A leucine on a helix of the target, a YCII-related domain-containing protein from Halothiobacillus, forms the hydrophobic hub of this site. An 84-residue minibinder meets it with helices 2 and 3. All complexes here are modeled, and the binding outcomes are predictions drawn from them, not measurements.

Target: MHFVIHAIDHPDSLTGRLAHRADHRKRIEVLLNEGRLVTAGPLPNKVEADPNISGFSGSLIIADFPDEASARAWADTDPYVLNGIYAQIRVYPYLQTFSASPSNSAEAIN

Starting binder: SAAEEAAMERRARRLLREVRRLRRAARRGGADPKIRALLAAIERKLQRVQREQARGRFDREIRMELDDVEFMLDVLDRILKRSQ

That leucine, Leu18, starts out against binder Leu38, Phe71, Met72, Val75 and Leu76. Binder Asp68 and Arg78 form salt bridges with target Arg21 and Asp50, respectively, and the end of helix 3 covers target Ile53. Each candidate is made from the incumbent, the best binder so far, and compared with it.

## Candidate 1

If Ile79Val is made, the binder is predicted to bind better. Valine, one carbon smaller, still rests on target Ile53 near the end of helix 3, while binder Arg78 loses its contact with that residue. The smaller side chain may fit more comfortably, though the contacts show no clear cause. Val79 is carried forward.

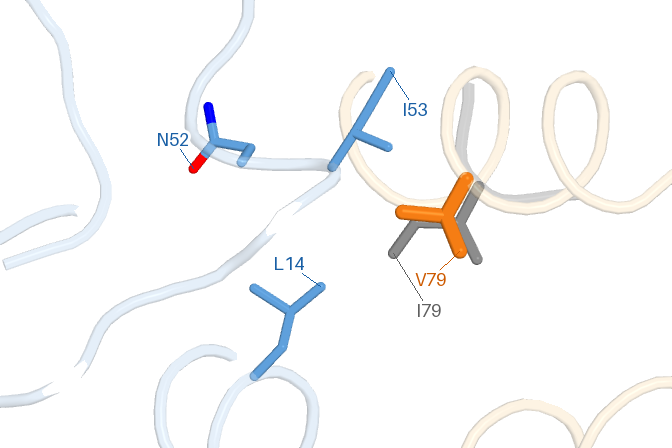
Ile79Val beside target Leu14, Asn52 and Ile53, with the old side chain gray, the new one orange and target residues blue. Throughout, dashed lines are the polar contacts of just the one model drawn; the discussion ignores those that don't recur across predictions.

## Candidate 2

Met64Lys, Val69Ile, Phe71Tyr and Val79Ile, all in helix 3, are expected to make a far looser binder. Lys64 gains a salt bridge with target Glu29, position 69 stays off the interface, and Ile79 still meets target Ile53. Tyr71 keeps target Arg21 but trades Leu18 for a hydrogen bond to Asn52, and binder Lys34 and Leu38 lose target Thr15. The new polar contacts apparently cannot repay the lost packing.

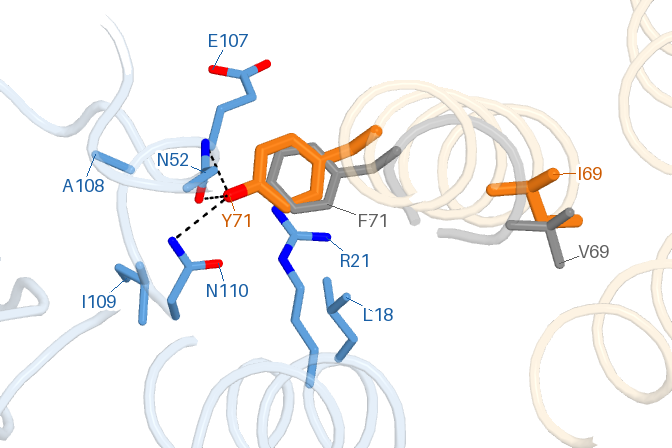
Phe71Tyr and Val69Ile, with target residues including Leu18, Arg21 and Asn52.

## Candidate 3

The model says Lys34Ala, Val75Ile and Arg82Ser weaken the interface. Ala34 in helix 2 still reaches target Thr15, and Ile75 keeps target Leu18 and Asn52. However, the short Ser82 only grazes target Ile53, and binder Phe71 slips off target Leu18. Either loss could contribute.

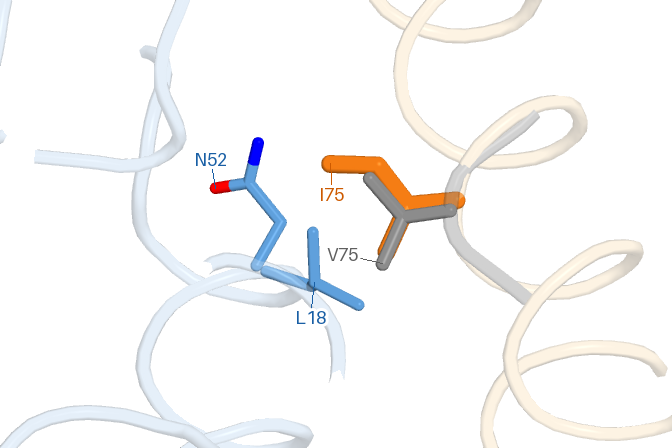
Val75Ile next to target Leu18 and Asn52.

## Candidate 4

For the variant with Ile35Ser, Leu38Ser, Met64Arg and Phe71His, predicted affinity declines sharply. No reliable binding position emerges, so only the old contacts offer clues. Leu38 covers target Thr15, Leu18 and Ala19, and Phe71 covers target Leu18 and Arg21, while Ile35 and Met64 are marginal. Polar replacements probably strip hydrophobic surface from both binding helices.

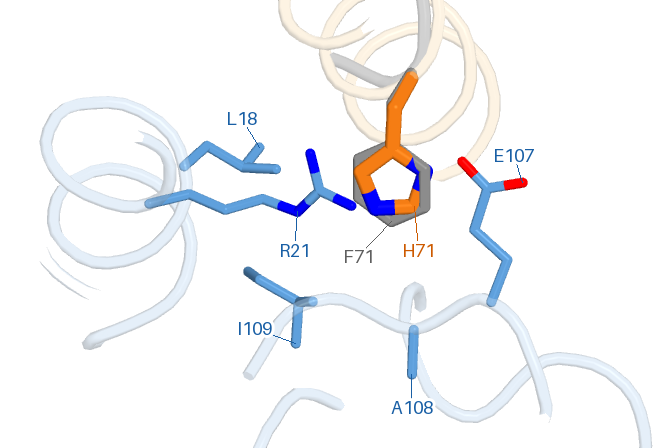
Phe71His laid onto the incumbent's pose, near target Leu18 and Arg21.

## Candidate 5

Under Ala25Arg, computed affinity hardly moves. The position lies in helix 1, and neither side chain holds a lasting contact with the target, which plausibly explains why the added bulk and charge matter little. The incumbent keeps Ala25.

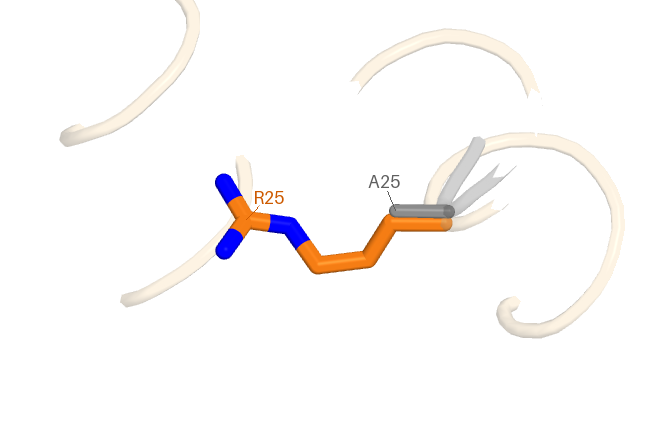
Ala25Arg, with no target residue close enough to draw.

## Candidate 6

The mutant carrying Phe71Arg, Met72Ser, Val75Ile and Val79Ile is predicted to be strongly affinity-reducing. The model cannot place it with confidence. In the incumbent, Phe71, Met72 and Val75 lie against target Leu18, and Val79 against target Ile53. Arginine at 71 would bring positive charge beside target Arg21, a possible cause that cannot be separated from the other substitutions.

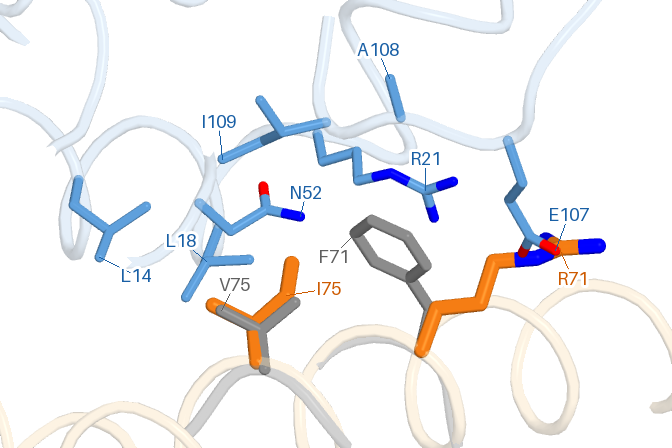
Phe71Arg and Val75Ile laid onto the incumbent's pose, near target Leu14, Leu18, Arg21 and Asn52.

## Candidate 7

If Asp68Asn is made, the binder is expected to bind worse. In helix 3, the salt bridge to target Arg21 becomes a hydrogen bond. Asparagine is nearly the same size as aspartate but neutral, so the negative charge itself appears to matter.

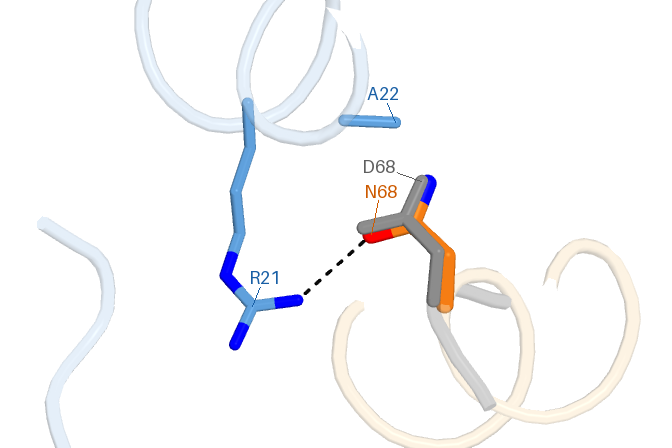
Asp68Asn beside target Arg21 and Ala22.

## Candidate 8

Asp68Ile, Arg78Tyr and Arg82Asp are predicted to give a much looser binder than the incumbent. Its placement is uncertain. The substitutions remove the charges that pair with target Arg21 and Asp50, along with the long side chain lying on target Ile53. Helix 3 may thus lose its electrostatic anchors.

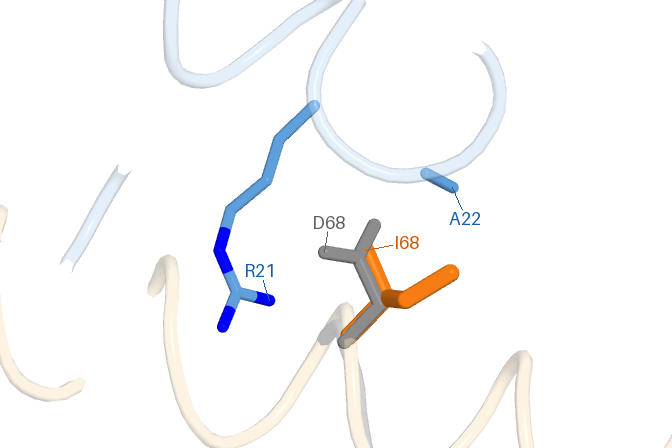
Asp68Ile laid onto the incumbent's pose, by target Arg21 and Ala22.

## Candidate 9

The model says Phe71Gln greatly weakens the interface. This substitution alone leaves no dependable complex. The phenyl ring offers target Leu18 and Arg21 a broad nonpolar face, which a flexible, polar glutamine presumably cannot supply.

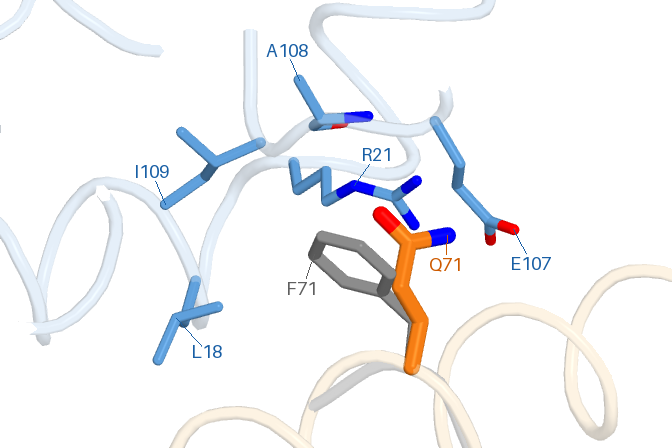
Phe71Gln laid onto the incumbent's pose, near target Leu18 and Arg21.

## Candidate 10

For the variant with Phe71Leu, Leu76Arg, Arg78Gln and Arg82Val, modeled affinity falls steeply. No convincing arrangement results. Besides losing the ring at 71, it puts a charge where Leu76 meets target Leu18, removes the charge paired with target Asp50, and shortens a side chain on target Ile53. Whether leucine alone could serve at 71 remains open.

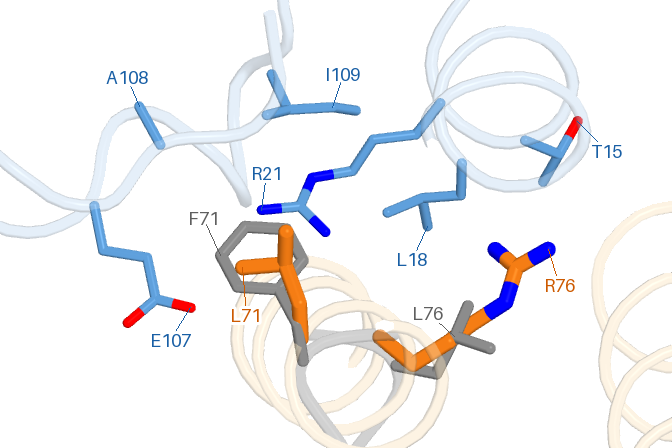
Phe71Leu and Leu76Arg laid onto the incumbent's pose, near target Thr15, Leu18 and Arg21.

## Candidate 11

Under Leu38Gly, Arg78His and Arg82Phe, predicted affinity moves far downward. The binder has no trustworthy position on the target. Glycine deletes the side chain covering target Thr15, Leu18 and Ala19 and may loosen helix 2. Losing the arginines that engage target Asp50 and Ile53 could add to the cost.

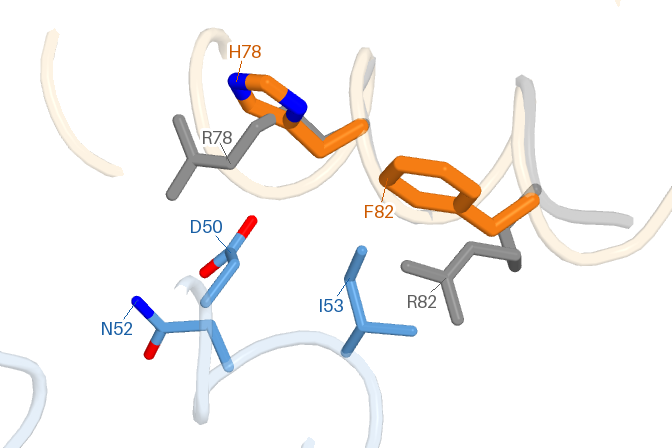
Arg78His and Arg82Phe laid onto the incumbent's pose, by target Asp50, Asn52 and Ile53.

## Candidate 12

The mutant carrying Ile62Val, Met64Glu and Met72Ala, all in helix 3, is classed by prediction as affinity-enhancing. The direct contacts do not explain this: position 62 stays off the interface, Glu64 sits near the like charge of target Glu29, and Ala72 only brushes target Leu18. Elsewhere, though, binder Val75 gains target Leu14 and binder Arg78 regains target Ile53. Removing methionine's bulk may let the helix settle better, but no substitution is tested alone. All three are carried forward.

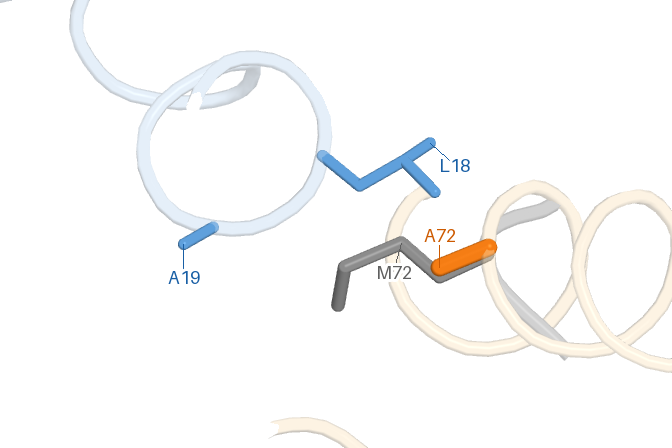
Met72Ala beside target Leu18 and Ala19.

## Candidate 13

If Phe71Met, Val75Asn and Arg82Val are made, the binder is predicted to bind far worse. The complex is too uncertain to read. Asn75 puts an amide where valine meets target Leu14, Leu18 and Asn52, Met71 lacks the ring, and Val82 has less reach toward target Ile53. Lost packing probably outweighs any relief of repulsion between binder Arg82 and target Lys46.

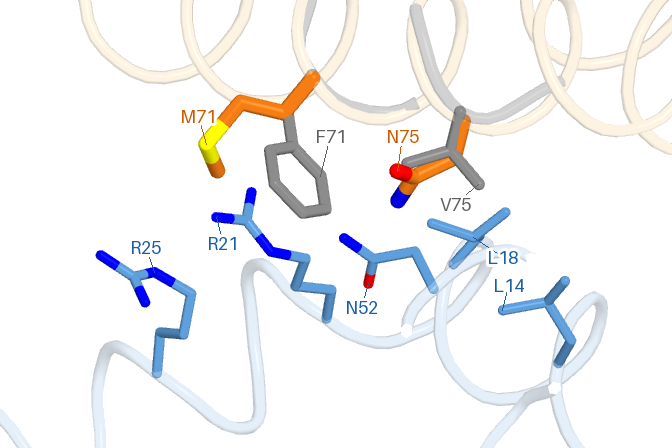
Phe71Met and Val75Asn laid onto the incumbent's pose, near target Leu14, Leu18, Arg21 and Asn52.

## Candidate 14

Arg36Gln is expected to make the binder far looser. The model finds no reliable placement, even though Arg36, in helix 2, has no persistent contact with the target. The contacts do not explain this result.

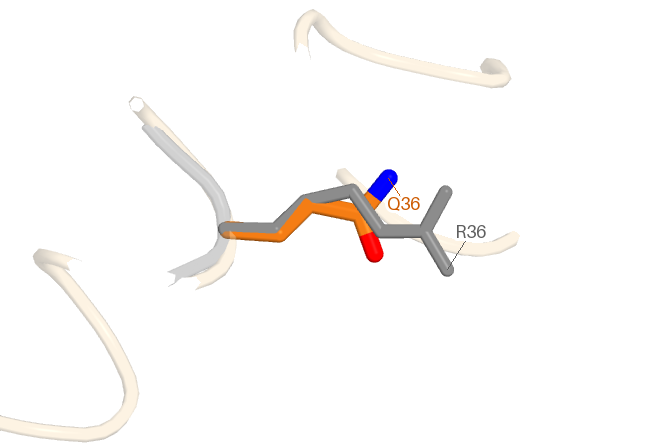
Arg36Gln laid onto the incumbent's pose, with no target residue near enough to draw.

## Candidate 15

The model says Ala41Val severely weakens the interface. The binding position becomes uncertain, yet Ala41 has no steady target contact to lose. Branched valine might crowd the binder's own fold or destabilize helix 2, but that is conjecture.

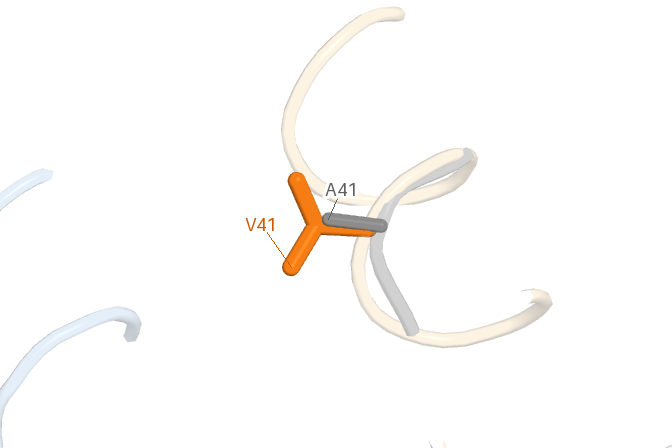
Ala41Val laid onto the incumbent's pose, with no target residue within drawing range.

## Candidate 16

For the variant with Arg36Gln, Lys45Arg, Arg60Asp and Arg78Lys, predicted affinity improves. Lys78 keeps the salt bridge to target Asp50 and the contact with target Ile53, while Arg45 in helix 2 just reaches target Ala22. Positions 36 and 60 remain off the interface. No single substitution can take the credit, and the contacts do not show why Arg36Gln, so costly alone, is tolerated here. All four are kept.

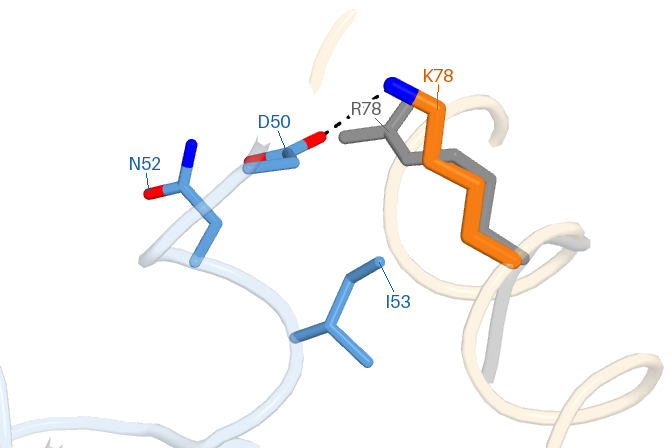
Arg78Lys beside target Asp50, Asn52 and Ile53.

## What the target wants

Candidate 16 is the best overall and is predicted to bind far better than the starting design. It carries Arg36Gln, Lys45Arg, Arg60Asp, Ile62Val, Met64Glu, Met72Ala, Arg78Lys and Ile79Val.

Final binder: SAAEEAAMERRARRLLREVRRLRRAARRGGADPKIQALLAAIERRLQRVQREQARGRFDDEVREELDDVEFALDVLDKVLKRSQ

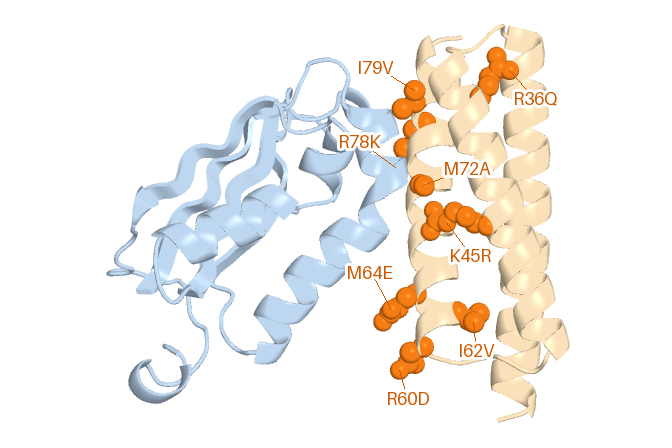
The final complex, with the target pale blue, the binder pale orange and side chains that differ from the start as orange spheres.

The predictions favor a nonpolar cluster around target Leu18, built from binder Leu38, Phe71, Val75 and Leu76. Phe71 has the strongest support: every candidate replacing it fares far worse, although only glutamine is tested alone. More bulk is not always useful, since valine beats isoleucine at 79 against target Ile53, and alanine is accommodated at 72.

Around that cluster, the predictions favor complementary charges: aspartate at 68 for target Arg21, and lysine or arginine at 78 for target Asp50. Binder Arg82 also appears worth keeping, as it lies on target Ile53 and pairs with target Glu48 in the final complex.

They argue against neutralizing position 68 and, mostly from combined substitutions, against polar residues in the cluster. Helix 2 positions 36 and 41 also call for care, because single substitutions there sharply reduce predicted binding despite lying off the interface.